# Shaping a minibinder against glutathione peroxidase

Target, a glutathione peroxidase from Protostomia: MNLFKVLLPVGFTHVIRNFSVITMSGNDNYKEAKSIYDFTAKSIKGEDVFLSKYKGHVCLIVNVASKCGLTATNYKELNELYDEYAESKGLRILAFPCNQFNGQEPGNSEDICNFADRQKVKFDLFEKIDVNGDSAHPLWKYLKKEQGGILGDFIKWNFTKFIVNKEGKVVERHGPNVAPSNLKNHLEKYF

Starting minibinder: MSFMEEYLKEVKDSGLTLEKLQEYKEAEMGDAEQFFNSRGLPDEYEEYSKQMESYYKQMEDVLQ

The two are predicted to dock like this:
Amino acid sequence: MNLFKVLLPVGFTHVIRNFSVITMSGNDNYKEAKSIYDFTAKSIKGEDVFLSKYKGHVCLIVNVASKCGLTATNYKELNELYDEYAESKGLRILAFPCNQFNGQEPGNSEDICNFADRQKVKFDLFEKIDVNGDSAHPLWKYLKKEQGGILGDFIKWNFTKFIVNKEGKVVERHGPNVAPSNLKNHLEKYF
Amino acid sequence: MSFMEEYLKEVKDSGLTLEKLQEYKEAEMGDAEQFFNSRGLPDEYEEYSKQMESYYKQMEDVLQ
Repeated sequence: MNLFKVLLPVGFTHVIRNFSVITMSGNDNYKEAKSIYDFTAKSIKGEDVFLSKYKGHVCLIVNVASKCGLTATNYKELNELYDEYAESKGLRILAFPCNQFNGQEPGNSEDICNFADRQKVKFDLFEKIDVNGDSAHPLWKYLKKEQGGILGDFIKWNFTKFIVNKEGKVVERHGPNVAPSNLKNHLEKYF
Repeated sequence: MSFMEEYLKEVKDSGLTLEKLQEYKEAEMGDAEQFFNSRGLPDEYEEYSKQMESYYKQMEDVLQ
């Protein structure tokens, strides 16, 4: 009986099946992750997305909101970055709706998807999640752990951006005051 | 607010002084004000600043 080859470093006595299938969004072992490729997140349409699909791509990961004063500029400029770099340099943009900042993403997935369609979004949109607190998505707990500061681990507002290199390592974090168009020189370092 | 409780413990143990916290706050808030105003978004800055003042107040309280 070979069911016990799972004597691997999965870290829990209540072994979650085989470790090869633990890349789900509810993964509690984010502290052991080596890269963003160890995570799963749901698309805005509710489909599981294994982030290992982004291997070899520079990724820009951003928390978004549809009712923020920064929304129009950020969506426009994120589309422009995608147009400039997605095919030529392999840029991927992963946008996560979040309602934790002044309630500026109140809608359900259908509302958010309809908004994104009106903005002609070309990048990857995920299901609405929390980015702060015990309920934060494991990916966002990992992002904050990899790129935090003495005063600023927690996400402070809408449109916080993380740059991830082609090996899935989190290399930069930028607040809402750095517009997507101002990230070109930062992204160029990692293509 | 449980994420703030964990974060504030790190702040308390960090050796950060109130003077340094005020220096960081002034720089961040000044940069944010200039950014939002240059974009014609003073109301968005007002909401941002309320949230940031709340965070800084909590940090100040644990450093006293």

The target site consisted mostly of loops. Binder helix 1 lay against target Asn132 and Phe154, helix 2 reached Leu151, Lys156, Leu70 and Asn177, and helix 3 ran from Gly69 past Trp157 to Phe154. The binder had 64 residues, and every residue numbered higher here belongs to the target. All structures were computer models, and their binding effects were predicted rather than measured.

## Around target Gly69, Leu151 and Asn177

Round 1 introduced Glu44→Arg, and in its presence predicted binding appeared greatly diminished. Binder Glu44 had touched target Cys68 and hydrogen-bonded to Trp157 and the Gly69 backbone. The variant could not be placed reliably on the target. Arginine is longer, positive and a hydrogen-bond donor, so it probably could not stand in for an accepting carboxylate.

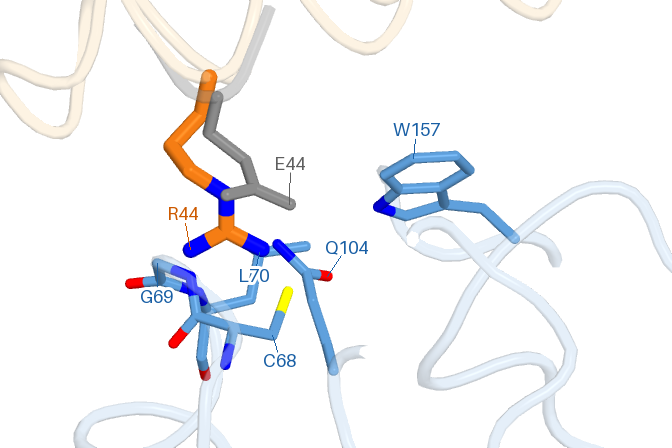
Glu44→Arg is overlaid on the earlier pose near target Cys68, Gly69 and Trp157, with the old side chain gray, the new one orange and target residues blue. Throughout, dashed lines are the polar contacts of just the one model drawn; the discussion ignores those that don't recur across predictions.

In round 2, Tyr7→Leu was predicted to reduce affinity relative to the starting design. The tyrosine had lain against target Leu151, Asp153 and Phe154 and hydrogen-bonded to the Leu151 backbone. Leucine, shorter and without a hydroxyl, reached only Phe154. New contacts from binder Met1 and Tyr56 apparently did not compensate.

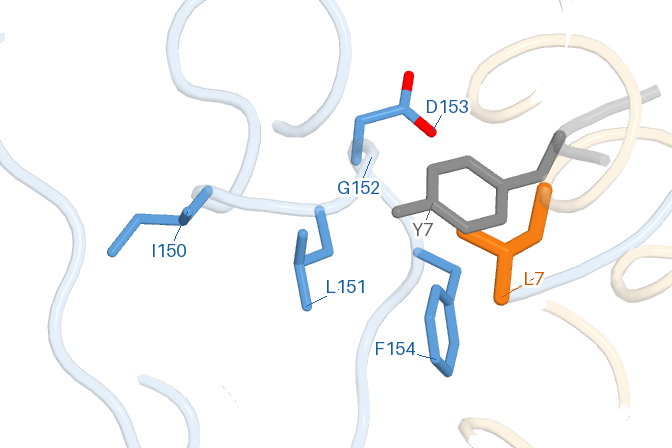
Tyr7→Leu is shown beside target Leu151, Asp153 and Phe154.

Round 3 combined Ser14→Tyr, Phe35→Leu and Glu47→Leu, which together lowered affinity in silico. Binder Tyr14 gained a contact with target Ile150, and Arg39 a hydrogen bond to Thr73. However, position 35 lost Leu70 and Pro176, keeping only Asn177, and position 47 lost Asn102. This round alone could not assign the cost to any one change.

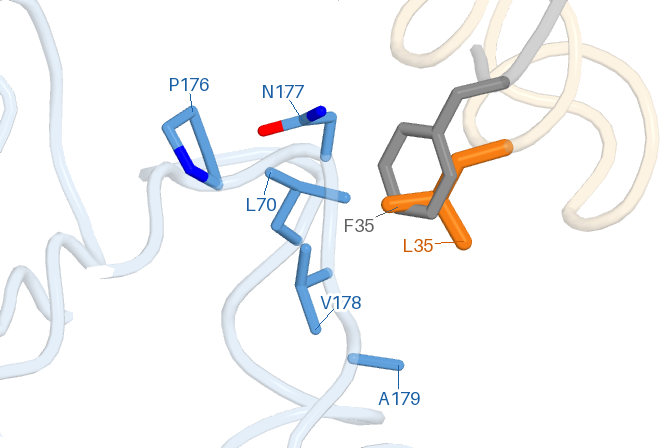
Phe35→Leu is shown with target Leu70, Pro176 and Asn177.

With Phe35→Trp in round 4, modelled binding appeared sharply diminished. Phenylalanine had rested on target Leu70, Pro176 and Asn177, but the variant gave no dependable arrangement, so its contacts could not explain the loss. The starting sequence remained the best design so far.

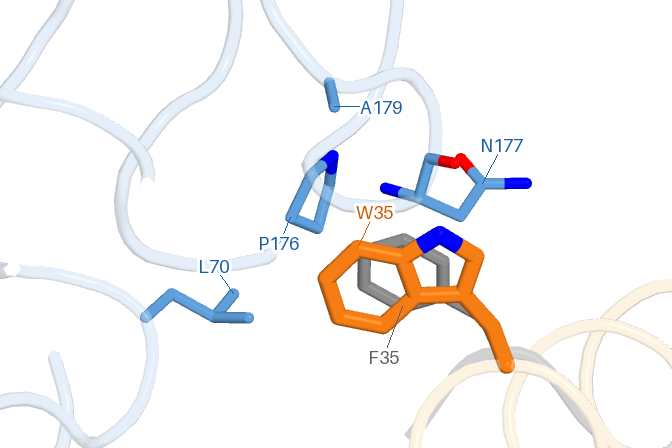
Phe35→Trp is overlaid on the earlier pose near target Leu70, Pro176 and Asn177.

## Helix 3 beside target Trp157

In round 5, Glu47→Leu alone was predicted to enhance affinity greatly, and it was carried forward. Both side chains touched target Asn102 and Trp157, so the difference probably lay in their chemistry. Leucine can cover an indole ring without the cost of stripping water from a charge. The result also suggested that the loss in round 3 involved the accompanying changes.

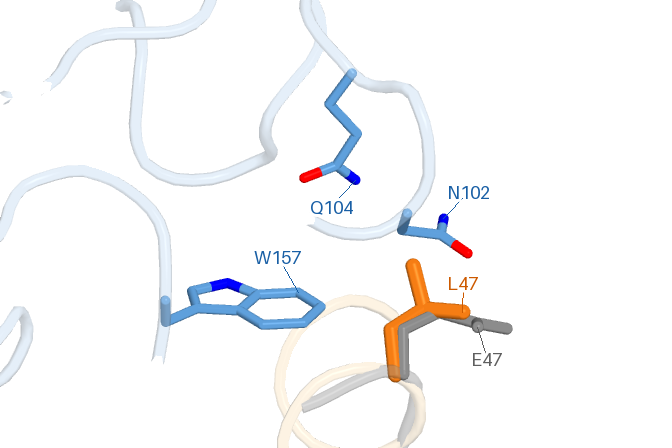
Glu47→Leu is shown with target Asn102, Gln104 and Trp157.

## Helices 1 and 2 at the Asn132 and Asn177 loops

Round 6 made Phe3→Trp, Tyr7→Glu and Ser14→Thr, which raised computed affinity and were all kept. Binder Trp3 retained target Asn132 and Phe154 while exchanging Gly133 for Phe101. Tyr7 had by then been touching only Phe154, whereas Glu7 also met Asn132, hydrogen-bonded to the Gly133 backbone and formed a salt bridge with Lys144. These gains may have outweighed its closeness to the negative Asp153. Thr14 made no lasting contact, and the individual contributions were not separated.

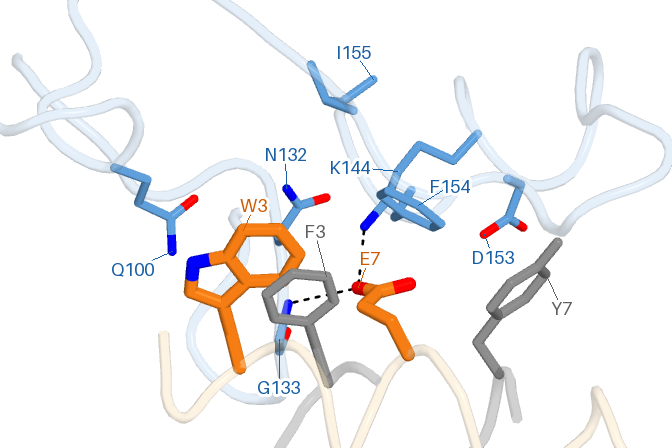
Tyr7→Glu and Phe3→Trp are shown with target Asn132, Gly133, Lys144 and Phe154.

In the presence of Glu6→Gln, Glu23→Gln and Phe35→Trp, the changes of round 7, predicted binding appeared enhanced, and all were retained. Binder Gln6 removed a negative charge beside target Asp134 and hydrogen-bonded to its backbone, while binder Lys9 gained a salt bridge to the same residue. Trp35 kept the phenylalanine's contacts and added a hydrogen bond to the Asn177 backbone. Gln23 had no steady partner.

Tryptophan could therefore fit at position 35, despite round 4. Its effect may have depended on the surrounding sequence, and this round did not show that it caused the gain.

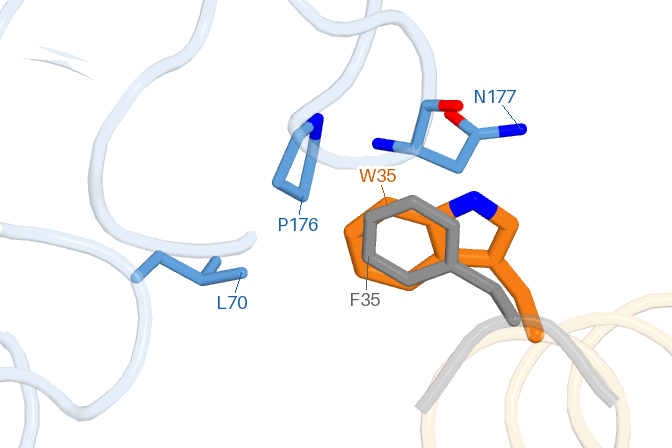
Phe35→Trp is shown against target Leu70, Pro176 and Asn177.

## The polar contacts of helices 1 and 3

In round 8, Glu7→Ile, Glu44→Leu and Tyr55→His were predicted to reduce affinity severely compared with the best design so far. No trustworthy complex emerged, and the set was discarded. Both glutamates had made hydrogen bonds that aliphatic side chains cannot form, a plausible cause, although an effect of histidine beside target Phe154 could not be excluded.

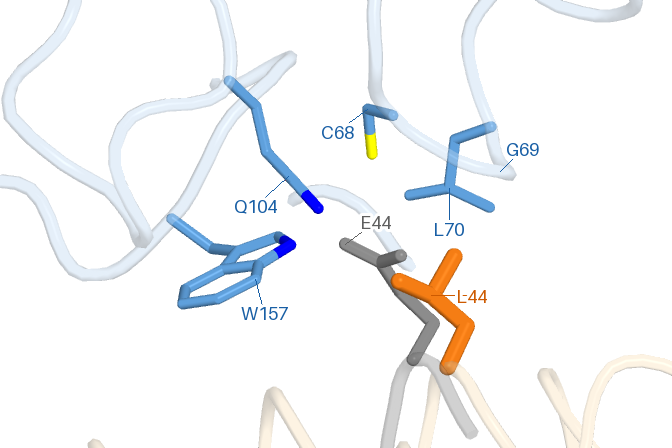
Glu44→Leu is shown with target Cys68, Gly69, Gln104 and Trp157.

Round 9 made only Glu7→Ser, which lowered affinity steeply in silico and was dropped. Serine still touched target Phe154 but lost Asn132, the Gly133 hydrogen bond and the Lys144 salt bridge. The bonds from binder Gln6 and Lys9 to target Asp134 also disappeared. The length and charge of Glu7 thus seemed to steady this whole stretch of helix against the target.

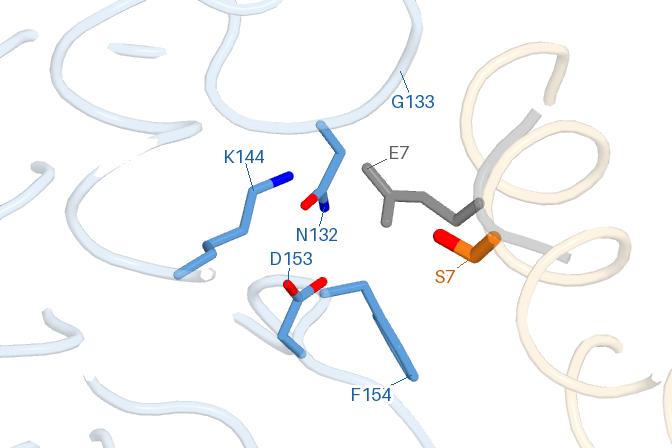
Glu7→Ser is shown with target Asn132, Gly133, Lys144 and Phe154.

With Gln6→Ile in round 10, modelled binding appeared diminished, so glutamine stayed. Isoleucine still lay against target Gly133 and Asp134 but lacked the hydrogen bond to the backbone, and binder Trp3 lost a contact with Gln100. Being uncharged was apparently not enough at position 6, where the amide seemed to contribute as well.

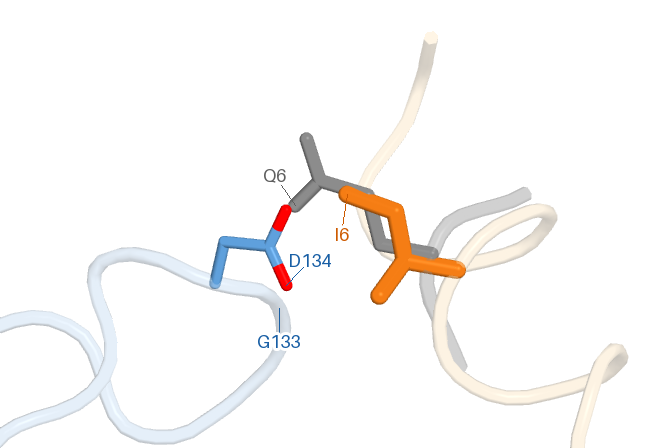
Gln6→Ile is shown beside target Gly133 and Asp134.

## Helix 3 at target Phe154 and Gly69

In round 11, Tyr55→Ile was predicted to enhance affinity and became part of the best design so far. Both residues touched target Phe154, but with isoleucine present, binder Met59 reached that ring too. The smaller, branched side chain may have allowed a closer hydrophobic fit.

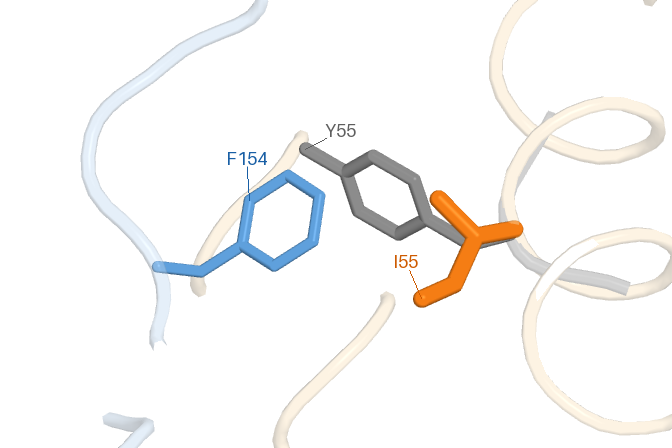
Tyr55→Ile is shown against target Phe154.

Round 12 introduced Glu44→Ile, which greatly lowered computed affinity and was rejected. Glutamate had hydrogen-bonded to target Gln104, Trp157 and the Gly69 backbone, whereas isoleucine merely rested on Gly69 and Leu70. Binder Leu41 lost its contacts with those two residues, and Trp35 lost Pro176. Together with rounds 1 and 8, this pointed to a site that needed the carboxylate as a hydrogen-bond acceptor.

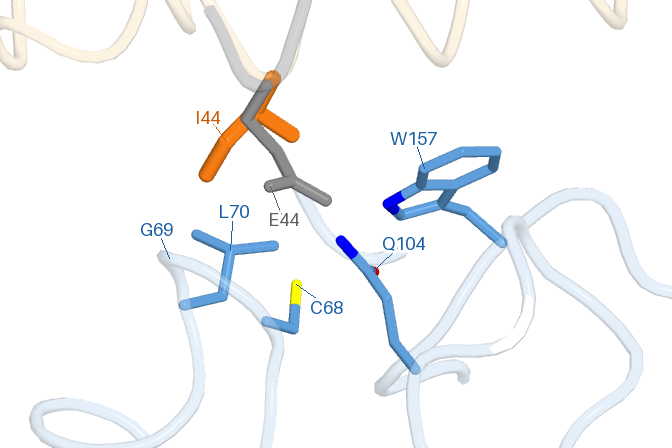
Glu44→Ile is shown with target Gly69, Leu70, Gln104 and Trp157.

## The Leu151 loop and the binder's outer surface

In the presence of Glu10→Lys in round 13, predicted binding appeared essentially unaffected, and the change was not kept. Binder Glu10 had no stable partner, while lysine formed a salt bridge with target Asp153. Such pairs often gain little where water competes for both charges. Elsewhere, binder Leu8 gained a contact while Leu21 and Tyr48 lost others.

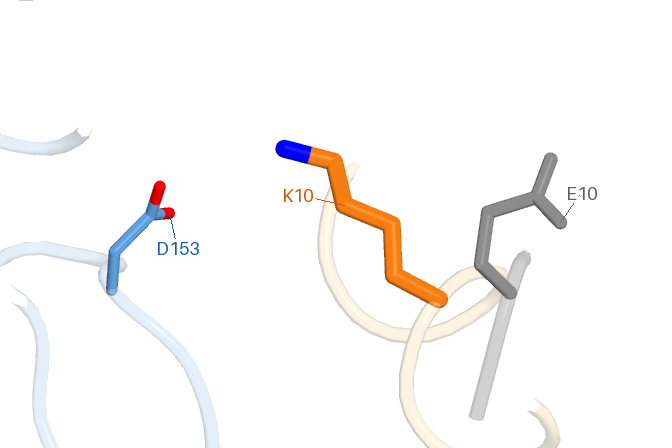
Glu10→Lys is shown beside target Asp153.

In round 14, Asp61→Glu was predicted to preserve affinity, and the best design so far stood. Neither side chain engaged the target consistently, and the charge was the same, so there was probably little for the interface to respond to.

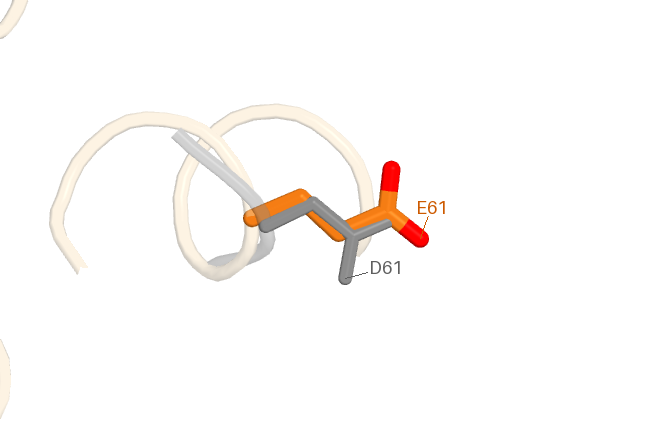
Asp61→Glu is shown with no target residue near enough to draw.

Round 15 combined Met1→Glu, Gly30→Ala and Asp61→Glu, which left affinity about the same in silico and were not adopted. Positions 30 and 61 stayed clear of the target. Binder Glu1 brought a like charge near target Asp134, and Leu21 lost Leu151, without an evident net cost.

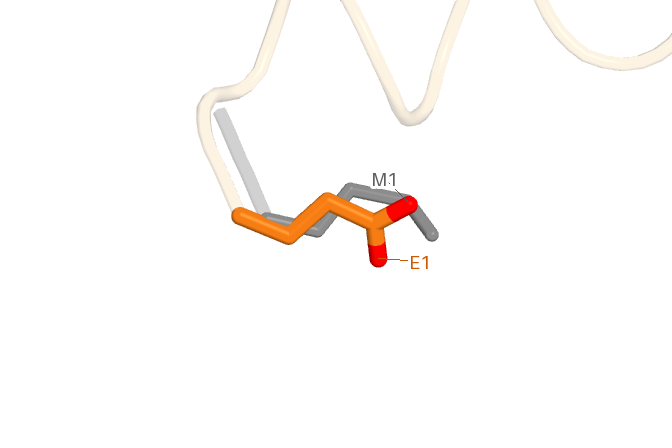
Met1→Glu is shown without target residues, none being close enough to draw.

With Leu16→Val in round 16, modelled binding appeared about unchanged, and leucine was retained. Either side chain in this binder loop touched target Leu151, suggesting that the smaller hydrophobic group sufficed. Binder Leu8 and Met59 gained contacts, while Tyr48 lost target Lys156.

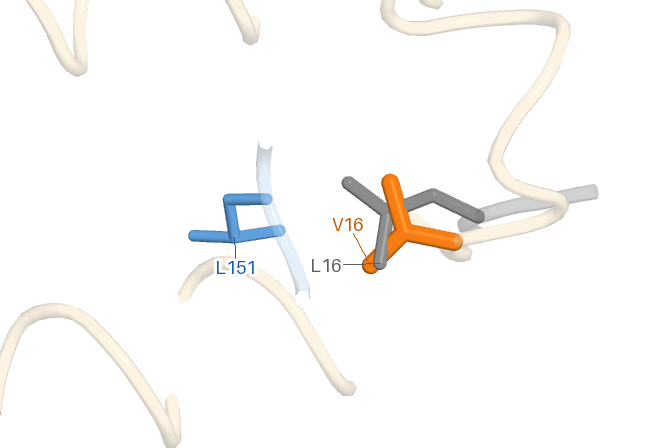
Leu16→Val is shown against target Leu151.

## The whole interface

The best design overall came from round 11: MSWMEQELKEVKDTGLTLEKLQQYKEAEMGDAEQWFNSRGLPDEYELYSKQMESIYKQMEDVLQ

It carried Phe3→Trp, Glu6→Gln, Tyr7→Glu, Ser14→Thr, Glu23→Gln, Phe35→Trp, Glu47→Leu and Tyr55→Ile. Its interface was modelled with confidence, and it was predicted to bind far better than the starting design.

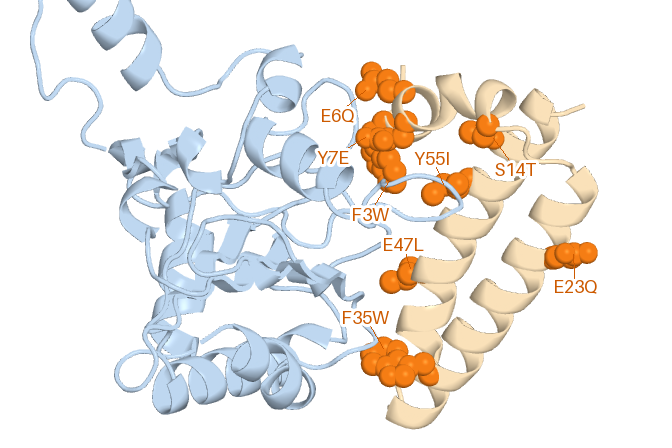
The final complex is shown with the target pale blue, the binder pale orange and the side chains that differ from the start as orange spheres.

The predictions favored a binder anchored by two glutamates: Glu44 accepting hydrogen bonds from target Gly69, Gln104 and Trp157, and Glu7 engaging Gly133 and Lys144. They also favored a neutral amide at position 6 beside Asp134, leucine at 47 against Trp157, and isoleucine at 55 against Phe154. Aromatic side chains suited positions 3 and 35, although tryptophan was accepted at each only in combination with other changes. Binder Tyr24 on target Leu151 and the salt bridge from Glu28 to Lys156 were also part of the interface but were never varied.

The predictions argued against arginine or aliphatic residues at 44, serine in place of Glu7, isoleucine at 6, and glutamate at 47. Changes at the margins, even one that added a salt bridge, offered no clear predicted benefit.